# Designing a minibinder against the anti-sigma F factor antagonist

The target is the anti-sigma F factor antagonist from Eubacteriales.

Target sequence: MKYQVQENCLTVFLPNELDHHNAEEIRKESDHLIEHNHIRYVIFDFKETNFMDSSGIGVIMGRYKRIYLLGGEVCAVHTNERMRKILTMSGVTKIMQIYEEEE

Starting binder: SNNAELFKDPVKARALRHMVRKILEAIAGYSSGAVRQMADFILDLMKKGKKASPEFMAQVEKVYSPEQIETLKKEFPSVFGQ

All structures and changes in binding described here come from computation, and none has been measured.

## The N-terminal helix and its neighbours

Problem 1: Is the N2S/N3F/L16I variant worse at binding than the starting design?

Solution: No, it is predicted to be better, and it becomes the parent sequence. In binder helix 2, Ile16 contacts target Cys9 and Ile43, whereas leucine met Tyr41. Binder position 3 shifts from target Gln6 to Glu7, and position 2 loses a backbone hydrogen bond to target Gln4. Better nonpolar packing may help, but no single mutation can take the credit.

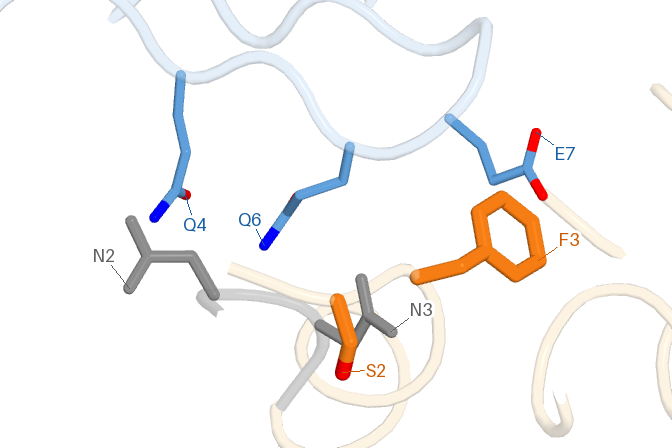
N3F and N2S near target Gln4, Gln6 and Glu7, with old side chains gray, new ones orange and target residues blue. Each close-up shows one of several predicted models, with close polar atoms joined by dashes; the discussion ignores those that don't recur across predictions.

Problem 2: Does S2Y enhance binding to the target?

Solution: No, it reduces predicted binding and is dropped. Like serine, tyrosine in this terminal loop only grazes target Gln6, while binder Ser1 loses its contact there. The large ring apparently finds nothing to lie against.

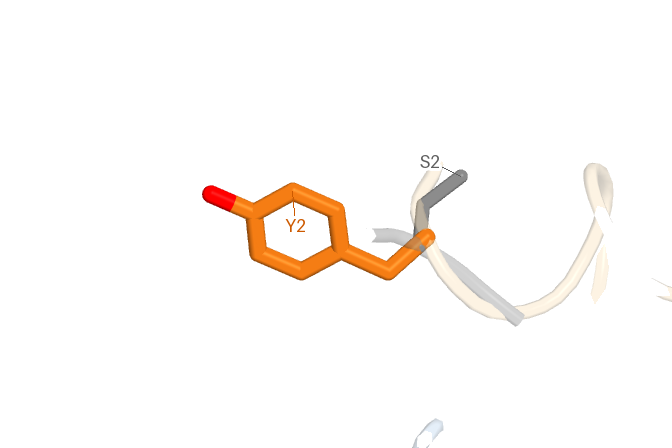
Close-up of S2Y on the binder.

Problem 3: What does A15I do to the strength of the complex?

Solution: It greatly weakens the modelled complex, so the parent sequence stays. Binder Ala15, in helix 2, rests against target Tyr99; with isoleucine, the binder cannot be placed reliably. The space is probably too tight for a larger side chain.

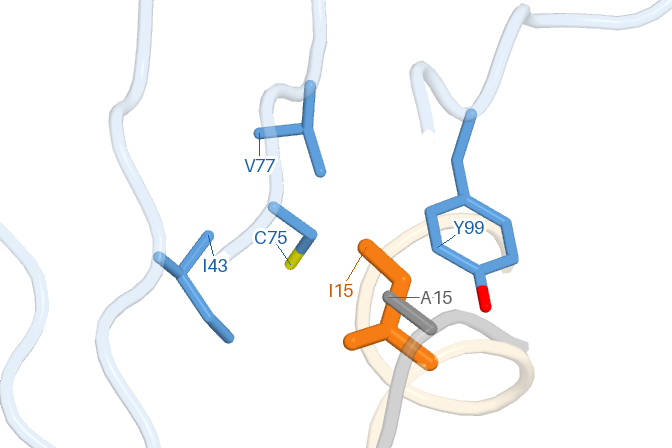
A15I with target Ile43, Cys75, Val77 and Tyr99.

Problem 4: How should L6F with K22M affect complex formation?

Solution: Formation is predicted to be strongly disfavoured, and neither mutation is kept. Binder Leu6, in helix 1, sits against target Gln6 and Cys9, while binder Lys22, in helix 2, forms a salt bridge with target Glu73. Phenylalanine adds bulk and methionine removes a charge, but the variant's structure is too uncertain to show what fails.

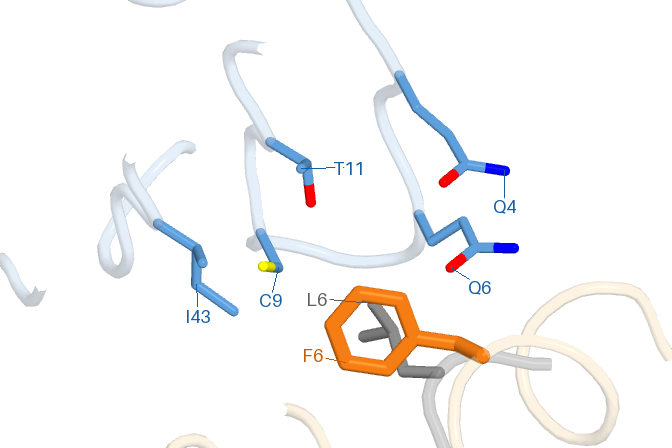
L6F with target Gln6, Cys9, Thr11 and Ile43.

## Helices 2 and 5 around target Arg40 and Tyr41

Problem 5: Is the T71F variant worse at binding the target than the parent sequence?

Solution: No, it is computed to be better and is carried forward. Neither side chain at this helix 5 position holds a lasting target contact, so the benefit is probably indirect. Elsewhere, binder Ser2, Met46 and Glu75 gain contacts with target Gln6, Glu7 and Arg40, respectively.

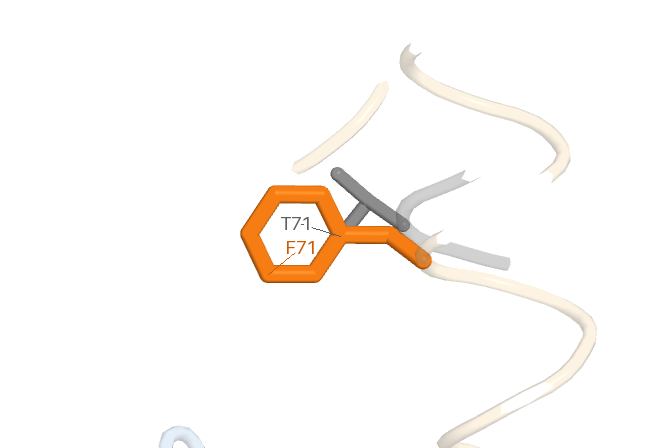
Close-up of T71F on the binder.

Problem 6: Is the I23F/I27L variant worse at binding than the parent sequence?

Solution: No, it is expected to be better, and both helix 2 mutations are kept. Binder Phe23 lies against target Arg40, whereas isoleucine met Tyr41, Gly72 and Glu73. Position 27 has no stable target contact either way. Binder Glu75 also gains a hydrogen bond to target His38, though which mutation helps is unresolved.

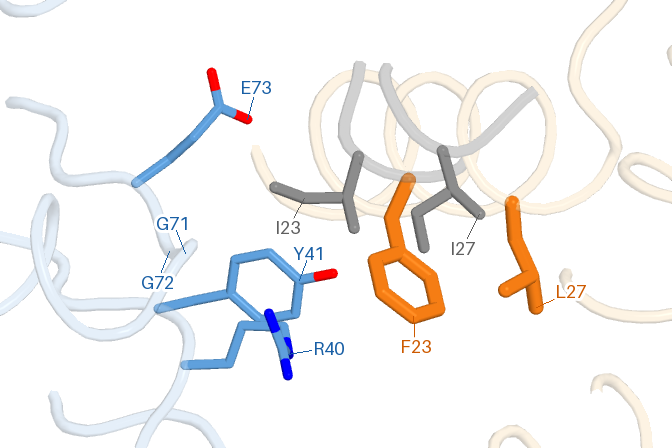
I23F and I27L with target Arg40, Tyr41, Gly72 and Glu73.

Problem 7: Does A15K with M19I enhance binding?

Solution: No, predicted binding falls sharply, and the pair is discarded. In the parent sequence, Ala15 meets target Tyr99, and Met19, one helical turn along, meets target Tyr41, Glu73 and Cys75. No dependable arrangement emerges for the variant. Crowding by lysine would fit the A15I result, but isoleucine may contribute too.

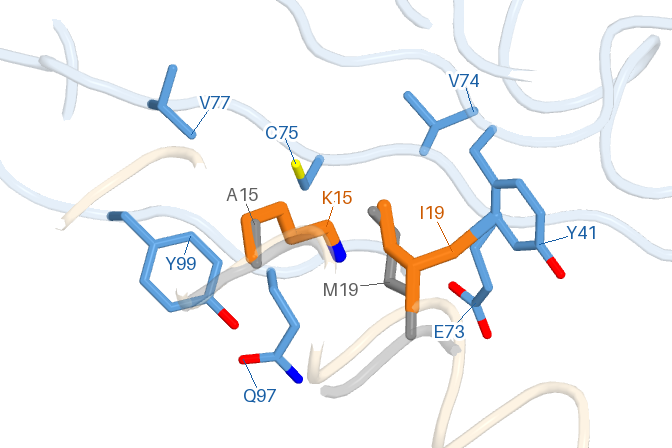
M19I and A15K with target Tyr41, Glu73, Cys75 and Tyr99.

Problem 8: What do F23P and S78E do to the strength of the complex?

Solution: They are predicted to weaken it greatly and are dropped. Binder position 23 loses contact with target Arg40, and loop position 78 switches its hydrogen bond from target Glu7 to Asn8. Proline may distort helix 2, and the target's Glu7 may repel the new glutamate.

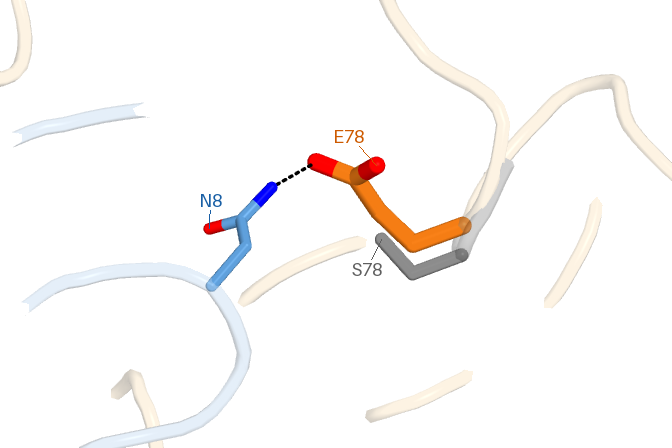
S78E beside target Asn8, with the old binder laid onto the new pose.

Problem 9: What outcome would you predict for M19V on complex formation?

Solution: Formation is predicted to be disfavoured, so methionine stays. Valine still touches target Tyr41 and Glu73 but no longer reaches Cys75, and binder Ile16 and Val20 lose contacts too. Methionine's long, flexible side chain seems better suited to spanning these target strands.

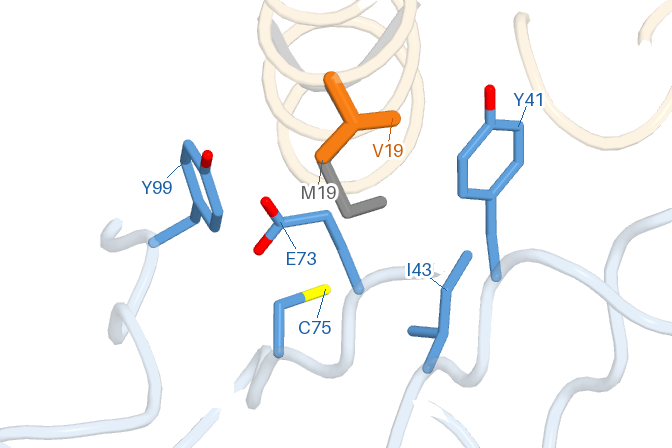
M19V with target Tyr41, Ile43, Glu73 and Cys75.

## The polar flanks of helix 2

Problem 10: Is the F3Q/R14N variant worse at binding the target than the parent sequence?

Solution: Yes, it is predicted to be worse and is not kept. Binder Arg14 forms a salt bridge with target Glu102 and a hydrogen bond to the Glu100 backbone; short, neutral asparagine makes neither. Binder Gln3 trades the ring's contacts with target Glu7 and Asn8 for a backbone hydrogen bond to Gln6. Either loss could matter.

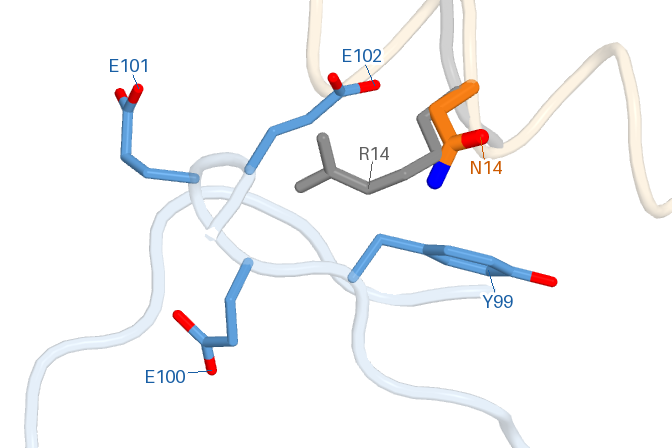
R14N with target Tyr99, Glu100, Glu101 and Glu102.

Problem 11: Is the H18E variant worse at binding than the parent sequence?

Solution: No, they are predicted to be comparable, and the parent sequence stands. Glutamate stays against target Tyr99 but loses histidine's hydrogen bonds to Gln97 and Tyr99. Those bonds may be worth little, or gains elsewhere, such as a hydrogen bond from binder Glu75 to target Tyr41, may compensate.

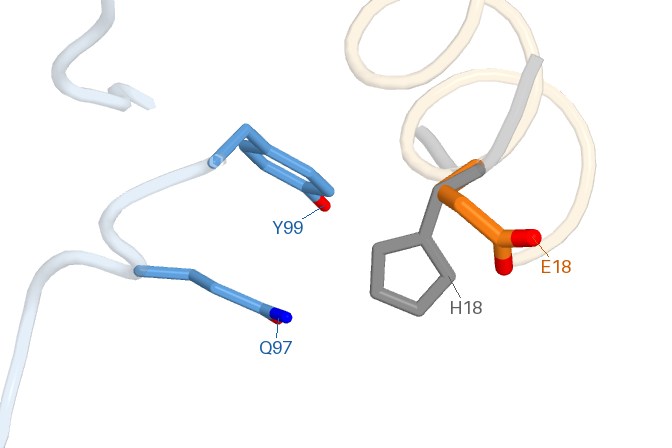
H18E with target Gln97 and Tyr99.

Problem 12: Does F23V with F76Y enhance binding?

Solution: No, computed binding is essentially unaltered, and neither is adopted. Binder Val23 keeps contact with target Arg40 and adds Tyr41, to which binder loop residue Tyr76 now hydrogen-bonds. These gains may be offset as binder Val11 and Arg14 lose contacts with target Glu100.

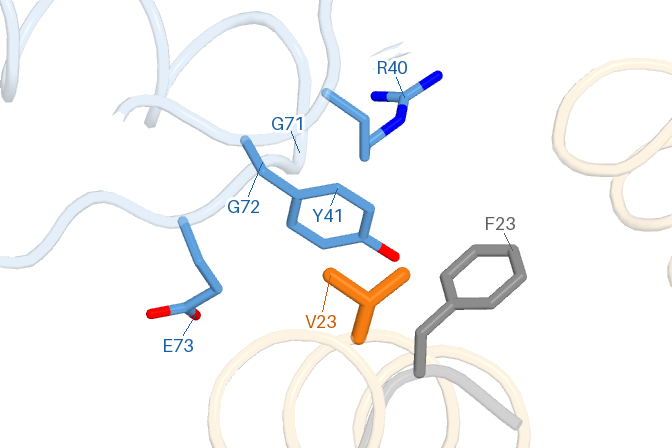
F23V with target Arg40, Tyr41, Gly72 and Glu73.

Problem 13: What do D9Y and K22N do to the strength of the complex?

Solution: They weaken the modelled complex severely and are discarded. Binder Asp9, in the loop before helix 2, hydrogen-bonds to target His78 despite lying near the like-charged Asp45. Tyrosine there makes no lasting contact. Binder Asn22 replaces the salt bridge to target Glu73 with a hydrogen bond. This trial alone cannot divide the blame.

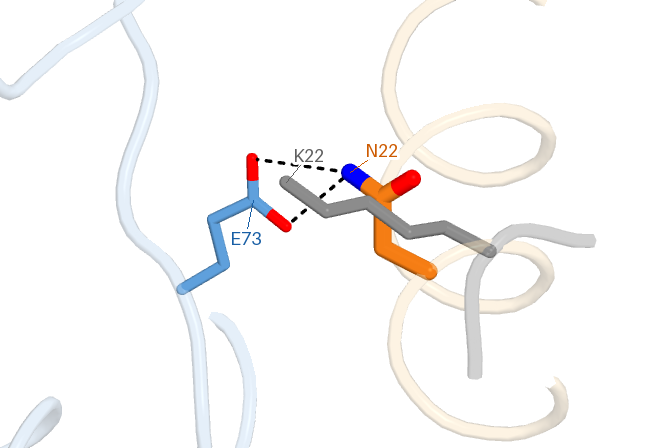
K22N beside target Glu73.

Problem 14: How should K22N alone affect complex formation?

Solution: It is predicted to leave formation about the same, and lysine stays. A hydrogen bond to target Glu73 appears to serve about as well as the salt bridge. That points to D9Y as the main cause of the previous decline, perhaps through the lost bond to target His78.

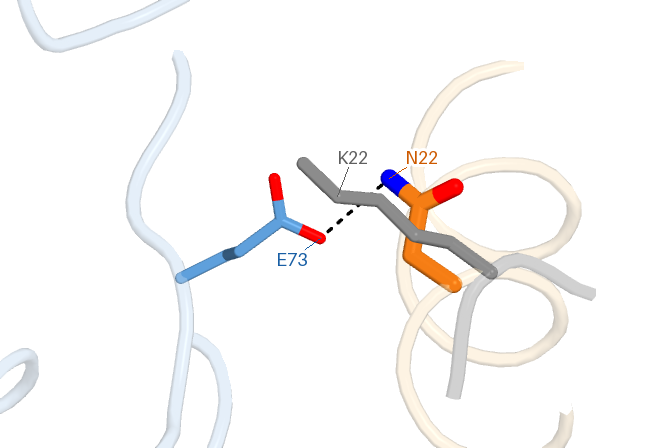
The single mutation K22N with target Glu73.

## Contacts along the target's strands and loops

Problem 15: Is the L6H/M19L variant worse at binding the target than the parent sequence?

Solution: Yes, it is predicted to be far worse and is dropped. Histidine brings polarity where binder Leu6 meets target Gln6 and Cys9, and leucine shortens the side chain that reaches target Cys75. Both explanations are tentative, since the variant has no trustworthy placement on the target.

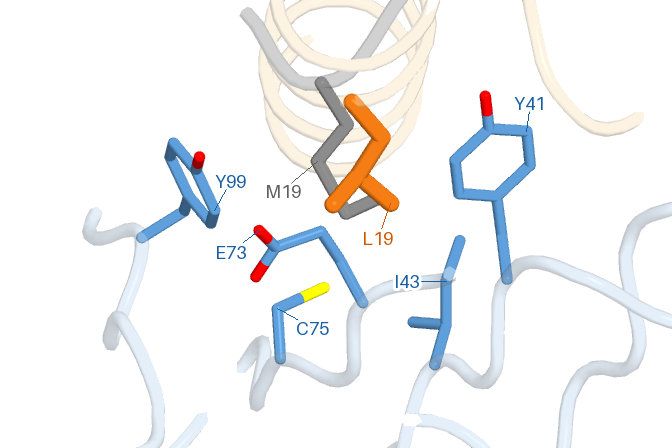
M19L with target Tyr41, Ile43, Glu73 and Cys75.

Problem 16: Is the L6Y variant worse at binding than the parent sequence?

Solution: Yes, it is expected to be worse, so leucine stays. Tyrosine keeps the contacts with target Gln6 and Cys9 and adds hydrogen bonds to Thr11 and the Cys9 backbone. However, binder Lys12 and Ile16 lose contact with target Ile43 and Cys9, respectively. The larger ring may disturb neighbouring packing by more than its bonds repay.

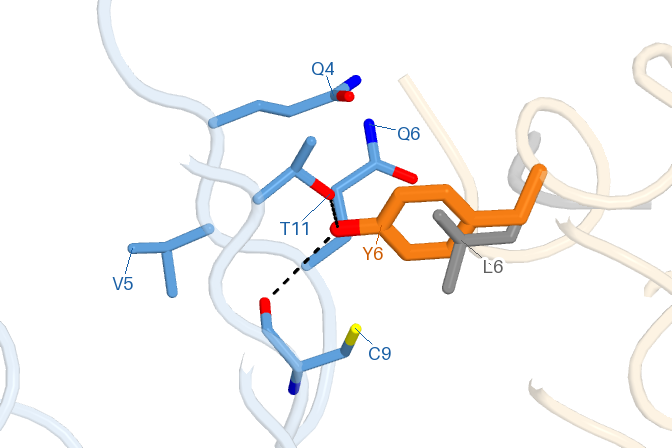
L6Y with target Gln6, Cys9 and Thr11.

Problem 17: Does the L6N/F71E/S78Y variant enhance binding?

Solution: No, predicted binding drops steeply, and none of the three is kept. Binder Asn6 hydrogen-bonds to target Gln6 but leaves Cys9. Binder Tyr78 leans on target Glu7 without serine's hydrogen bond, and F71E removes a ring that helped earlier. The salt bridge from binder Lys12 to target Asp45 also disappears, so several causes are possible.

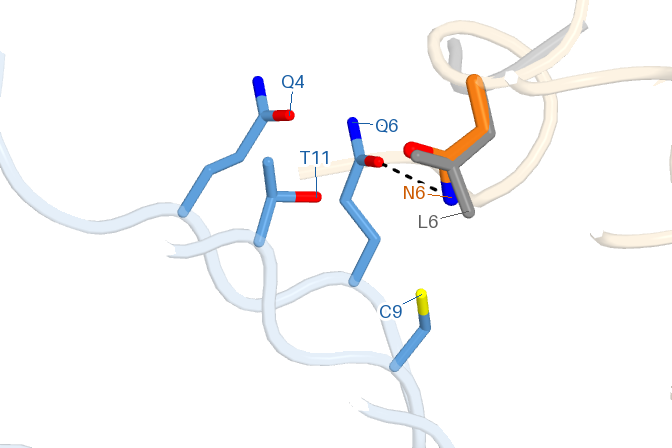
L6N with target Gln4, Gln6, Cys9 and Thr11.

Problem 18: What do V11E and A15V do to the strength of the complex?

Solution: They are computed to weaken it greatly, and the parent sequence stands. Binder Val11 nestles among target Val77, His78, Tyr99, Glu100 and Glu101. Glutamate hydrogen-bonds to His78 but loses the last three, perhaps repelled by the acidic loop. Binder position 15 shifts from target Tyr99 to Cys75, which again fits a shortage of room, though neither mutation is isolated.

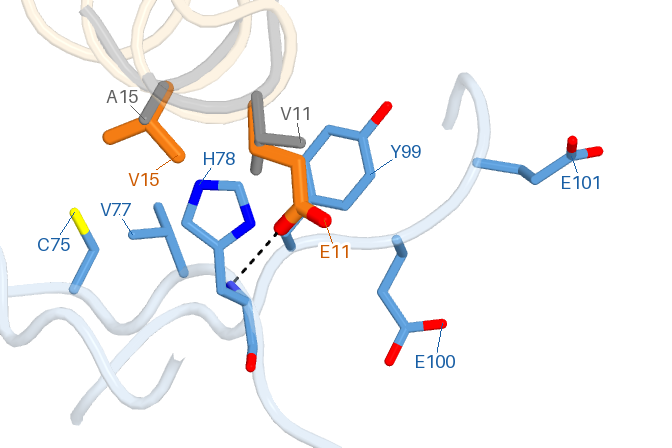
V11E and A15V with target Cys75, Val77, His78, Tyr99, Glu100 and Glu101.

Problem 19: What outcome would you predict for H18N with E75G on complex formation?

Solution: Formation is predicted to be favoured, and both mutations are kept. Like histidine, binder Asn18 hydrogen-bonds to target Gln97 and Tyr99. In helix 5, Gly75 retains a backbone hydrogen bond to target Asn8 but gives up the His38 contacts and Arg40 salt bridge. Binder Ser2 and Met46 regain contacts with target Gln6 and Glu7, yet the contacts do not clearly explain the improvement.

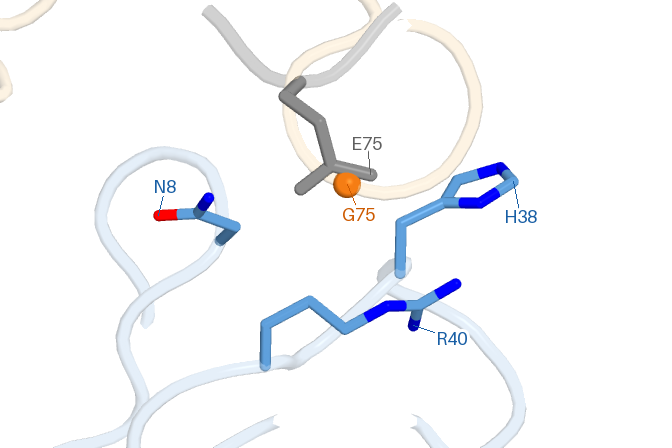
E75G with target Asn8, His38 and Arg40.

## The whole interface

The best design overall comes from trial 19 and carries N2S, N3F, L16I, H18N, I23F, I27L, T71F and E75G. It is predicted to bind far better than the starting design, and its interface is modelled with confidence.

Final binder: SSFAELFKDPVKARAIRNMVRKFLEALAGYSSGAVRQMADFILDLMKKGKKASPEFMAQVEKVYSPEQIEFLKKGFPSVFGQ

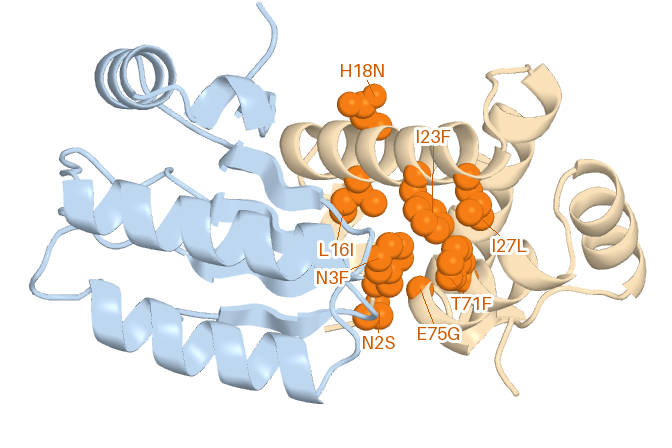
The final complex, with the target pale blue, the binder pale orange and side chains that differ from the start as orange spheres.

The predictions favour a binder that lays helix 2 across the target's strands with closely fitted nonpolar side chains. The clearest preferences are a small alanine at position 15 against target Tyr99, a long methionine at 19 reaching target Cys75 and, in helix 1, leucine at 6 beside target Cys9. Binder Val11 and Ile16 extend this surface, although they are varied only alongside other mutations.

Around that core, the predictions favour keeping binder Asp9 by target His78 and, less certainly, binder Lys12 and Arg14 opposite target Asp45 and Glu102. Binder positions 18 and 22 accept other polar side chains, and the salt bridge from position 75 appears dispensable. Phenylalanine at 71 helps despite having little contact with the target.

The changes to avoid are extra bulk at binder positions 2, 6 and 15, a shorter side chain at 19 and tyrosine at 9. Glutamate at 11 and proline at 23 are also suspect, on the evidence of combined mutations. Extra hydrogen bonds are no guarantee of better predicted binding when the surrounding packing is lost.